The target is a LytTR family transcriptional regulator DNA-binding domain-containing protein from Eubacteriales, possibly a single domain of it: MEKFAVKTKNKVYVVKFKDVVFFEKDLRKIIIHMKTGNIEFYGRFTELKPHLDERFLYCHRSYIINMDEIIVMGDGKIYVSSNDCIFFGRETYRKARKKFLRYLSKKFGKII

The starting design was a 71-residue minibinder: ERERTVYFTVGDYSIRLIKHNGRVFLQIAGSEERWDFESKKKELLEALRRNEPGVSESKRRKAIRDFLNDR

In silico complex, binder last:
């Protein structure tokens, strides 16, 4: 089962990829935005990335997005299943959209 | 009631617009402080203009407008 472990001061969490909506970098903390509730821990995206698979979109220093949880991408906007929305600048959005469409094409073959 | 958040990137910072119970707050990531959006709206729009002028700014303004008008 695709998952990783994160240690906080008080607990060790086993986090399934399917439960993650997106990661947010907030200064020294990483916030795991999950369908079931958020987890915060001290860490760097460089330490996190080796544990993640191809579903995760790396387009901004502050955000890693589970592409399986993207509902709509358009007009500079990424709307996710947690009812949250992330807006990127023009160049970041363009690169994110290209990667997302490539991911969708690989996963579904045909985009209608 | 559940909060709804729109995240914007402005330079090296992440900005949050948080809608809760019909009120809109602005928060800069890394800060616990929330400001009433209307009191900081001008500063946000200016920061967006400085960092991403043109088409990207236009889309951001529309997104803010749509968020404010959404129930």
């Amino acid at each position: 089962m695709e998952k990783f472990a994160v240690k906080t001061k008080n607990k060790v969490y086993v986090v399934k990829f399917k439960d993650v909506v997106f990661f947010e970098k907030d200064l020294r903390k990483i916030i795991i935005h999950m369908k079931t509730g958020n987890i915060e821990f001290y860490g760097r995206f460089t330490e996190l990335k080796p544990h993640l698979d191809e579903r995760f979109l790396y387009c901004h220093r502050s955000y890693i997005i589970n592409m399986d949880e993207i509902i709509v991408m358009g007009d500079g906007k990424i709307y996710v299943s947690s009812n949250d929305c992330i807006f990127f600048g023009r160049e970041t959005y363009r690169k994110a959209r290209k990667k997302f469409l490539r991911y969708l094409s690989k996963k579904f073959g045909k985009i209608i | 009631e559940r909060e709804r958040t729109v995240y914007f990137t402005v330079g090296d910072y992440s900005i949050r617009l948080i809608k809760h119970n019909g009120r809109v707050f602005l928060q800069i990531a890394g800060s616990e402080e929330r400001w009433d959006f209307e009191s900081k709206k001008k500063e946000l729009l200016e920061a967006l203009r400085r960092n991403e002028p043109g088409v990207s700014e236009s889309k951001r303004r529309k997104a803010i407008r749509d968020f404010l008008n959404d129930r």

The target site lay mostly on β-strands. It offered hydrophobic and aromatic side chains (Phe22, Tyr63, Cys85, Ile86 and Phe87) and acidic ones (Glu24, Asp26 and Glu40), while loops contributed Leu27, His60, Arg61 and Ser62.

Every structure and binding verdict here was computed rather than measured. At each step, a script made one swap in the incumbent, the best design so far. The starting binder could not be placed on the target with confidence.

## Step 1: Ala29Gly

The binder carrying Ala29Gly roughly matched the incumbent in predicted binding. The swap removed a methyl group from a binder loop, which generally gives the backbone more freedom. Neither version had a reliable pose, so there were no contacts to compare. Ala29 stayed.

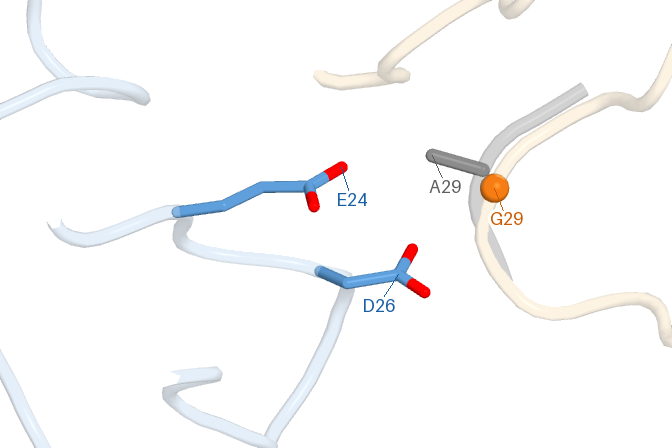
Ala29Gly is shown near target Glu24 and Asp26, with the old side chain in gray, the new one in orange and target residues in blue. Dashes in these pictures mark polar contacts in a single prediction; the description keeps to bonds found in a majority of the models.

## Step 2: Gly54Gln

In silico, Gly54Gln left affinity for the target about where it was. A flexible glycine in another binder loop gained a polar side chain, but the binder's placement remained uncertain, and the swap was dropped.

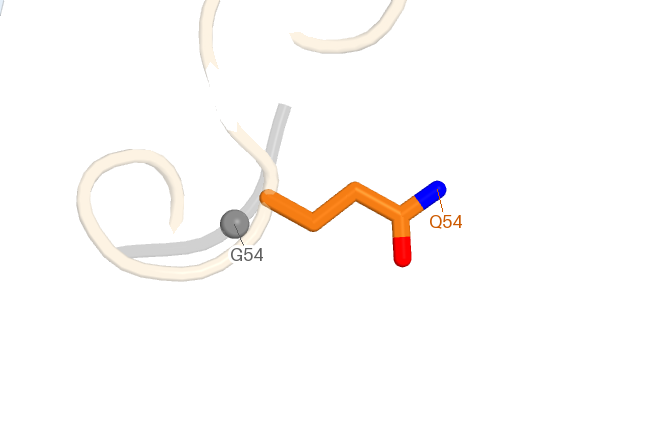
Gly54Gln is shown with no target residue close enough to draw.

## Step 3: Arg16Gln

Arg16Gln against the incumbent gave the predicted binding advantage to the incumbent. A neutral amide replaced a positive charge on the binder's second strand. That charge may have been useful against a site with acidic residues, though neither design had a trustworthy pose to confirm it. Arg16 was kept.

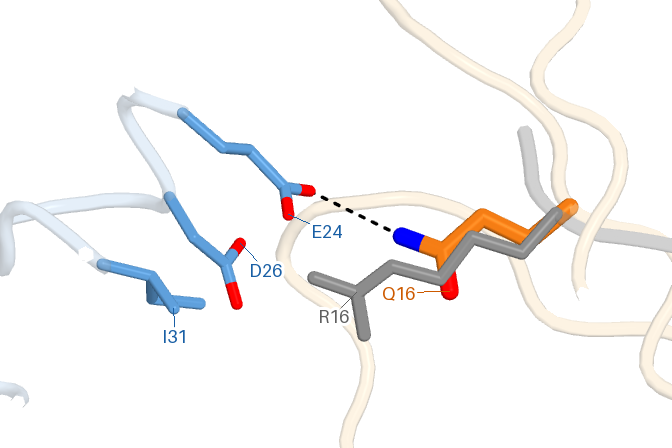
Arg16Gln is shown with target Glu24, Asp26 and Ile31.

## Step 4: Lys59Tyr

When introduced into the binder's second helix, Lys59Tyr had little effect on predicted binding. Trading a flexible, charged side chain for an aromatic ring did not settle the binder into a dependable pose, and the lysine remained.

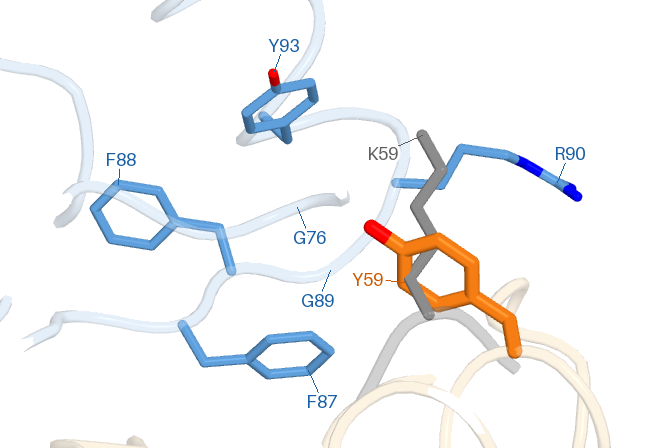
Lys59Tyr is shown near target Phe87, Phe88, Arg90 and Tyr93, with the old binder laid onto the new pose.

## Step 5: Ser14Trp

Consider Ser14Trp, which worsened modelled binding. It put a bulky indole in place of a small hydroxyl side chain on the binder's second strand. The position may have lacked room or preferred a compact polar group, but with both poses uncertain, this was only a guess. The swap was discarded.

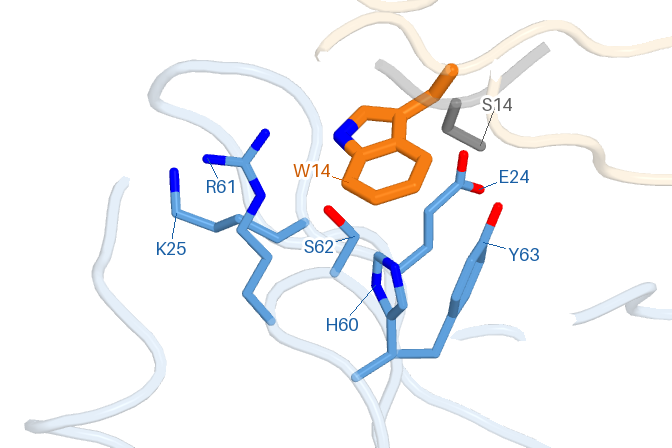
Ser14Trp is shown among target Glu24, Lys25, His60, Arg61, Ser62 and Tyr63.

## Step 6: Tyr7Glu

With Tyr7Glu, the binder fell short of the incumbent in predicted binding. Its first strand lost an aromatic ring and gained a negative charge, plausibly a poor trade for a site with both hydrophobic and acidic patches. There was no reliable pose to check that idea against. Tyr7 stayed.

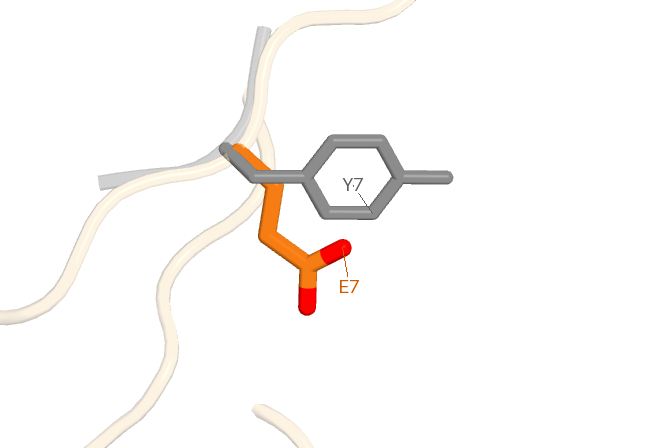
Tyr7Glu is shown with the old binder laid onto the new pose and no target residue near enough to draw.

## Step 7: Phe8Met

By computation, Phe8Met made little difference to affinity. The variant did, however, take up a pose clear enough to read. On the binder's first strand, Met8 rested against target Phe87, and its backbone hydrogen-bonded to target Tyr63. Methionine may have been a fair substitute because, like phenylalanine, it is large and nonpolar. A tie did not displace the incumbent, so Phe8 remained.

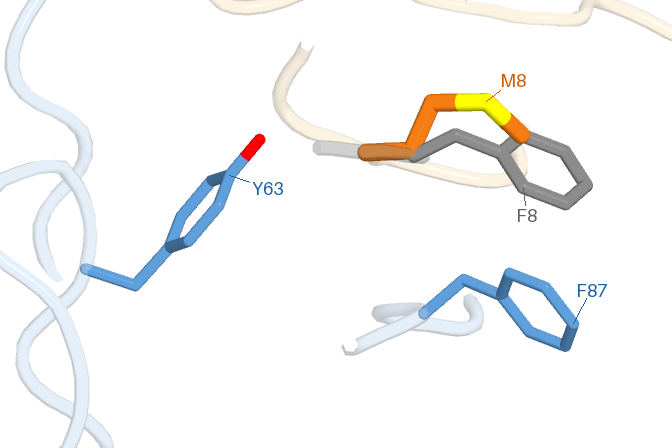
Phe8Met is shown beside target Tyr63 and Phe87.

## Step 8: Val6Leu

Between Val6Leu and the incumbent, a large predicted binding advantage went to the variant. The valine version had no dependable placement, whereas the new binder docked confidently, with Leu6 on its first strand lying against target Cys85.

Leucine is one carbon larger than valine and branches farther from the backbone, so it may have reached this nonpolar spot more easily. Without an earlier pose to compare, the gain could not be pinned on that contact alone. Val6Leu was carried forward.

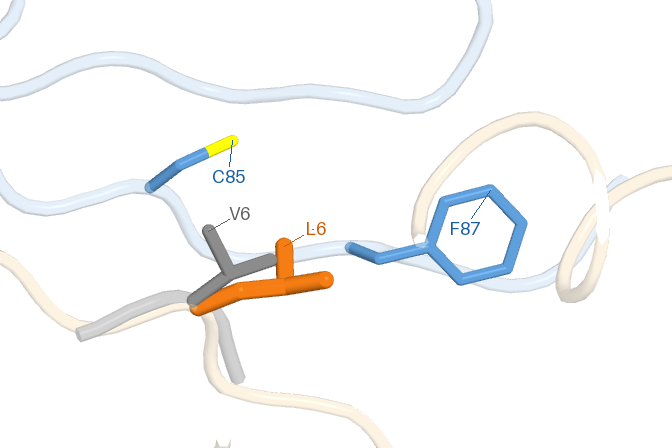
Val6Leu is shown beside target Cys85 and Phe87.

## Step 9: Ile15Gln

Once placed in the binder's second strand, Ile15Gln improved predicted binding. Both isoleucine and glutamine only grazed target Tyr63, so their direct contacts did not explain the result. Elsewhere, binder Ala29 came to rest on target Leu27. The effect was probably indirect, perhaps a shift in how the strand and nearby loop sat. Gln15 joined Leu6 in the incumbent.

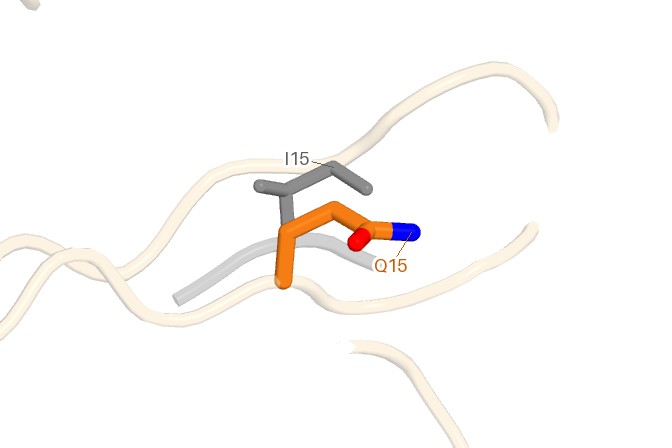
Ile15Gln is shown with no target residue within drawing distance.

## Step 10: Thr9Ile

Take Thr9Ile, which weakened modelled binding. On the binder's first strand, Thr9 had leaned on target Tyr63. Isoleucine kept that contact and also reached target His60, while binder Arg2 gained a hydrogen bond to the backbone of target Ser82.

However, the backbone of binder Phe8 lost its hydrogen bond to target Tyr63, and binder Ser14 stopped packing against target Glu24 and Tyr63. The larger side chain may have nudged its neighbours out of place. Thr9 was retained.

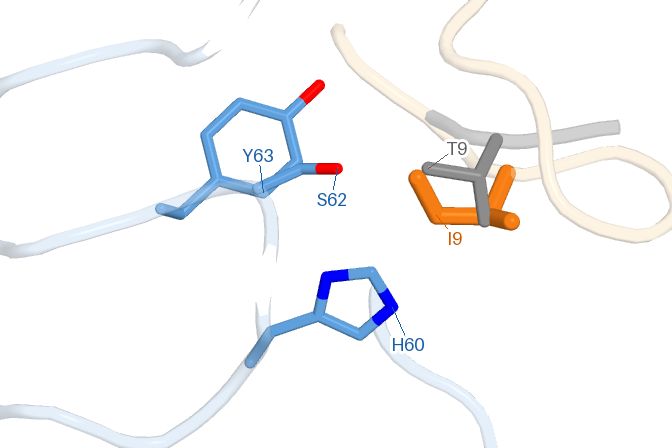
Thr9Ile is shown with target His60, Ser62 and Tyr63.

## Step 11: Gln15Leu

The binder bearing Gln15Leu was predicted to bind less well than the incumbent. Position 15 still only brushed target Tyr63, but contacts shifted around it. Binder Gly11 and Ser14 gained hydrogen bonds to target Arg61 and the target Lys25 backbone, respectively, and binder Ala29 met target Glu24. In exchange, binder Phe8 lost its packing with target Phe87, and Ser14 lost its hydrogen bonds to target Glu24 and Tyr63.

Both isoleucine and leucine had now trailed glutamine, suggesting that a branched hydrophobic residue here indirectly worsened the fit. Gln15 stayed.

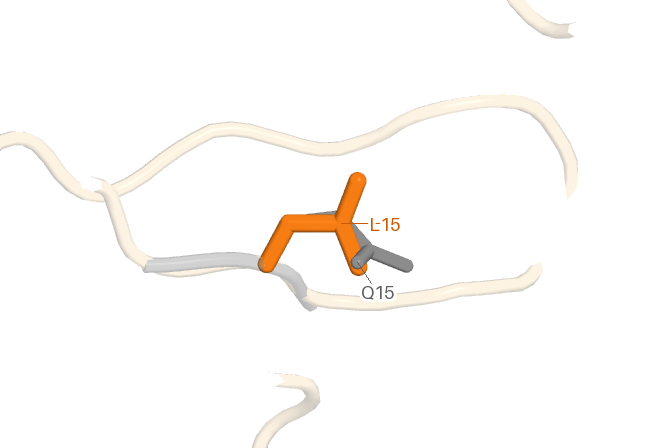
Gln15Leu is shown without target residues, as none lay close enough.

## Step 12: Gly30Lys

In the calculations, Gly30Lys sharply lowered affinity. This binder loop position kept its backbone hydrogen bond to target Asp26, and binder Arg2 gained one to the backbone of target Ser82. The lysine lay against target Leu27, but binder Ala29 lost its own contact there, and binder Ser14 no longer nestled against target Glu24 and Tyr63.

Despite the nearby acid, the lysine formed no salt bridge. The loop may have needed glycine's small size or unusual backbone angles. The swap was rejected.

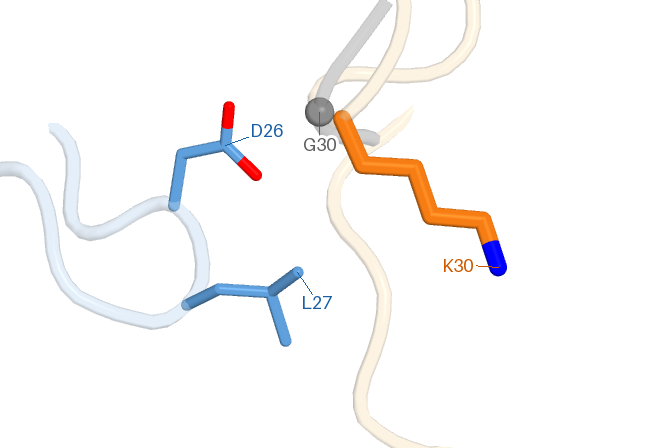
Gly30Lys is shown next to target Asp26 and Leu27.

## Step 13: Ala29His

Ala29His versus the incumbent came out in the incumbent's favor for predicted binding. In the same binder loop, histidine touched target Leu27 just as alanine had. Binder Asp12 even gained packing with target Arg61 and a backbone hydrogen bond to target Ser62, so the contacts did not account for the decline. A bulkier, more polar ring may have suited the leucine poorly. Ala29 remained.

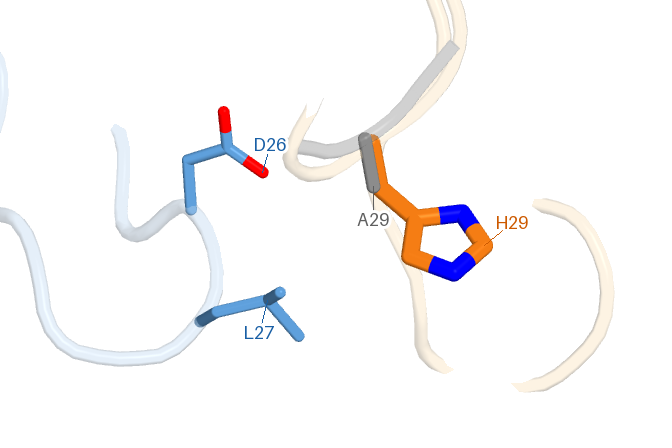
Ala29His is shown next to target Asp26 and Leu27.

## Step 14: Arg16Lys

Introducing Arg16Lys left modelled binding essentially unchanged. Binder Arg16 had formed salt bridges with target Glu24 and Asp26. Lysine, lacking arginine's broad, forked tip, held only Glu24, and binder Ala29 slipped off target Leu27.

Together with glutamine's poorer showing in step 3, this suggested that the positive charge mattered more than reaching both acids. The incumbent kept Arg16.

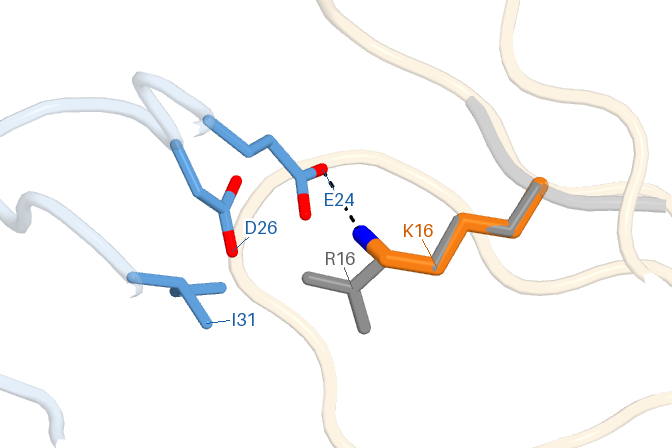
Arg16Lys is shown with target Glu24, Asp26 and Ile31.

## Step 15: Phe8Tyr

Now consider Phe8Tyr, which made predicted binding much worse. Like phenylalanine, binder Tyr8 pressed against target Phe87 and hydrogen-bonded through its backbone to target Tyr63. Only the packing of binder Ser14 with target Glu24 disappeared, which hardly explained so large a drop.

Since nonpolar methionine had been tolerated in the starting design, one possibility was that the added hydroxyl became buried without a partner. Phe8 was kept.

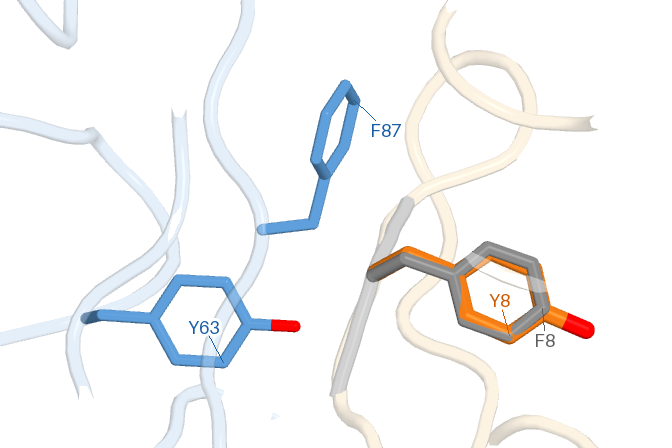
Phe8Tyr is shown beside target Tyr63 and Phe87.

## Step 16: Tyr7Phe

Carrying Tyr7Phe, the binder ran about level with the incumbent in predicted binding. Either ring sat among target Phe22, Glu24, His33, Tyr63, Asp84 and Ile86, while its backbone hydrogen-bonded to the backbones of target Cys85 and Phe87, as paired β-strands do. Binder Arg16 lost its salt bridge to target Asp26, again at no evident cost.

The hydroxyl thus looked dispensable, and the decline with glutamate in step 6 pointed to the ring as the useful part. Tyr7 stayed.

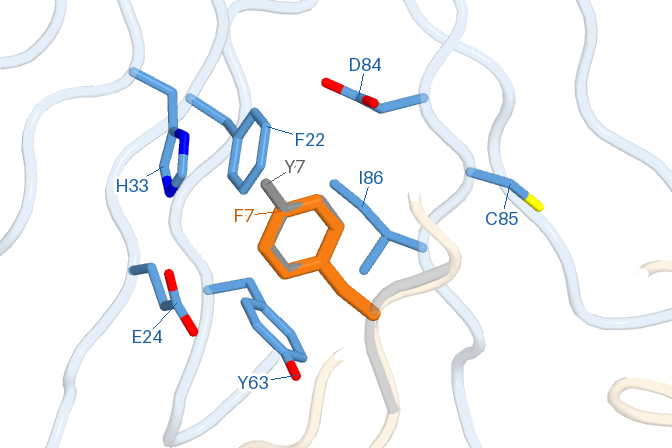
Tyr7Phe is shown among target Phe22, Glu24, His33, Tyr63, Asp84, Cys85 and Ile86.

## Step 17: Thr9Trp

In silico, Thr9Trp caused a large fall in affinity. Binder Trp9 gave up threonine's contact with target Tyr63, instead packing against target His60 and Arg61 and hydrogen-bonding to that histidine.

The losses echoed those with isoleucine: binder Phe8 lost its backbone hydrogen bond to target Tyr63, and binder Ser14 its packing with target Glu24 and Tyr63. Extra bulk at position 9 seemed to buy contacts with the target's loop at the expense of the fit around Tyr63. The swap was dropped.

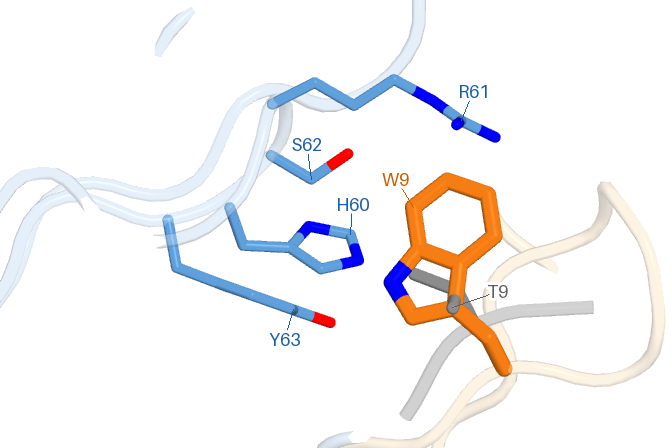
Thr9Trp is shown with target His60, Arg61, Ser62 and Tyr63.

## Step 18: Ser14Asn

Set against the incumbent, Ser14Asn took the advantage in predicted binding. Binder Ser14 had both packed against and hydrogen-bonded to target Glu24 and Tyr63. Of these contacts, asparagine kept only the hydrogen bond to Glu24, but it added others to target Ser62 and the backbone of target Lys25. Binder Thr9 also lost its packing with target Tyr63.

An amide reaches farther than serine's hydroxyl and has separate donor and acceptor groups, which probably suited this polar patch without the bulk of tryptophan. Asn14 was adopted.

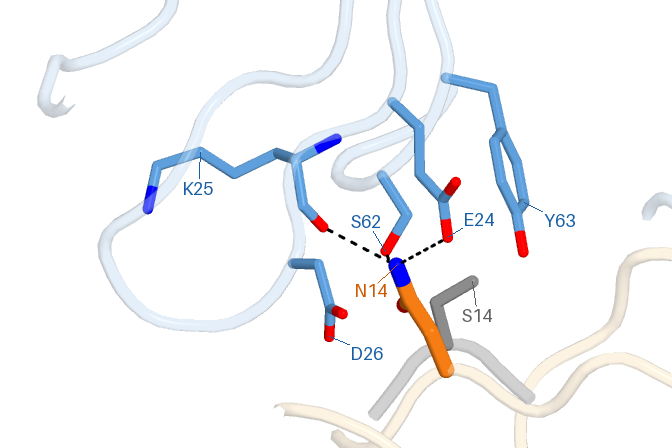
Ser14Asn is shown among target Glu24, Lys25, Asp26, Ser62 and Tyr63.

## What the target wants

The best design combined Val6Leu/Ser14Asn/Ile15Gln, had a confidently modelled interface and was predicted to bind far better than the start: ERERTLYFTVGDYNQRLIKHNGRVFLQIAGSEERWDFESKKKELLEALRRNEPGVSESKRRKAIRDFLNDR

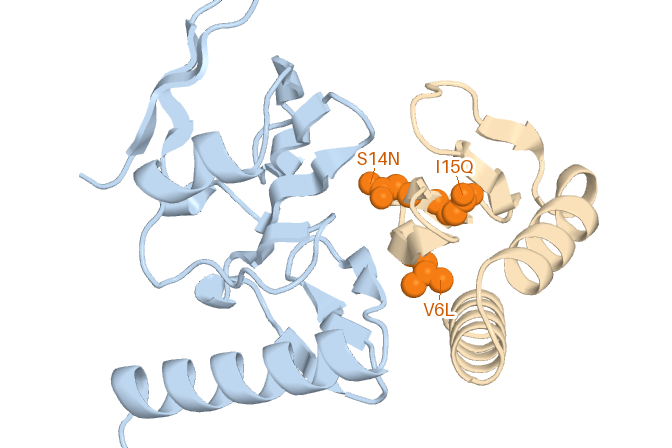
The whole final complex is shown with the target in pale blue, the binder in pale orange and the side chains that differ from the start as orange spheres.

The predictions favored a binder whose first strand paired with the target's, joining the backbones of binder Thr5 and Tyr7 to the target strand that held Cys85 and Phe87. Along the binder strand, they favored leucine at position 6, an aromatic ring at 7, a nonpolar side chain at 8 and a small one such as threonine at 9. The binder's second helix also covered target Phe87 with Lys59, Arg60 and Ala63, while binder Asp12 and Asp66 formed salt bridges with target Arg61 and Lys77, respectively. Those contacts were not tested by swaps in a confidently docked design.

On the binder's second strand, the preference was for asparagine at 14 to hydrogen-bond around target Glu24, glutamine at 15 for an apparently indirect benefit, and a positive charge at 16 facing the target's acids. The binder loop beside target Asp26 and Leu27 did best with small residues, alanine at 29 and glycine at 30.

The predictions argued against glutamate at binder position 7, a ring hydroxyl at 8, branched hydrophobic residues at 15, loss of the charge at 16, and bulky side chains at 9, 14, 29 or 30. Several larger residues gained contacts yet lowered predicted binding, so this target seemed to reward side chains that fitted without disturbing their neighbours.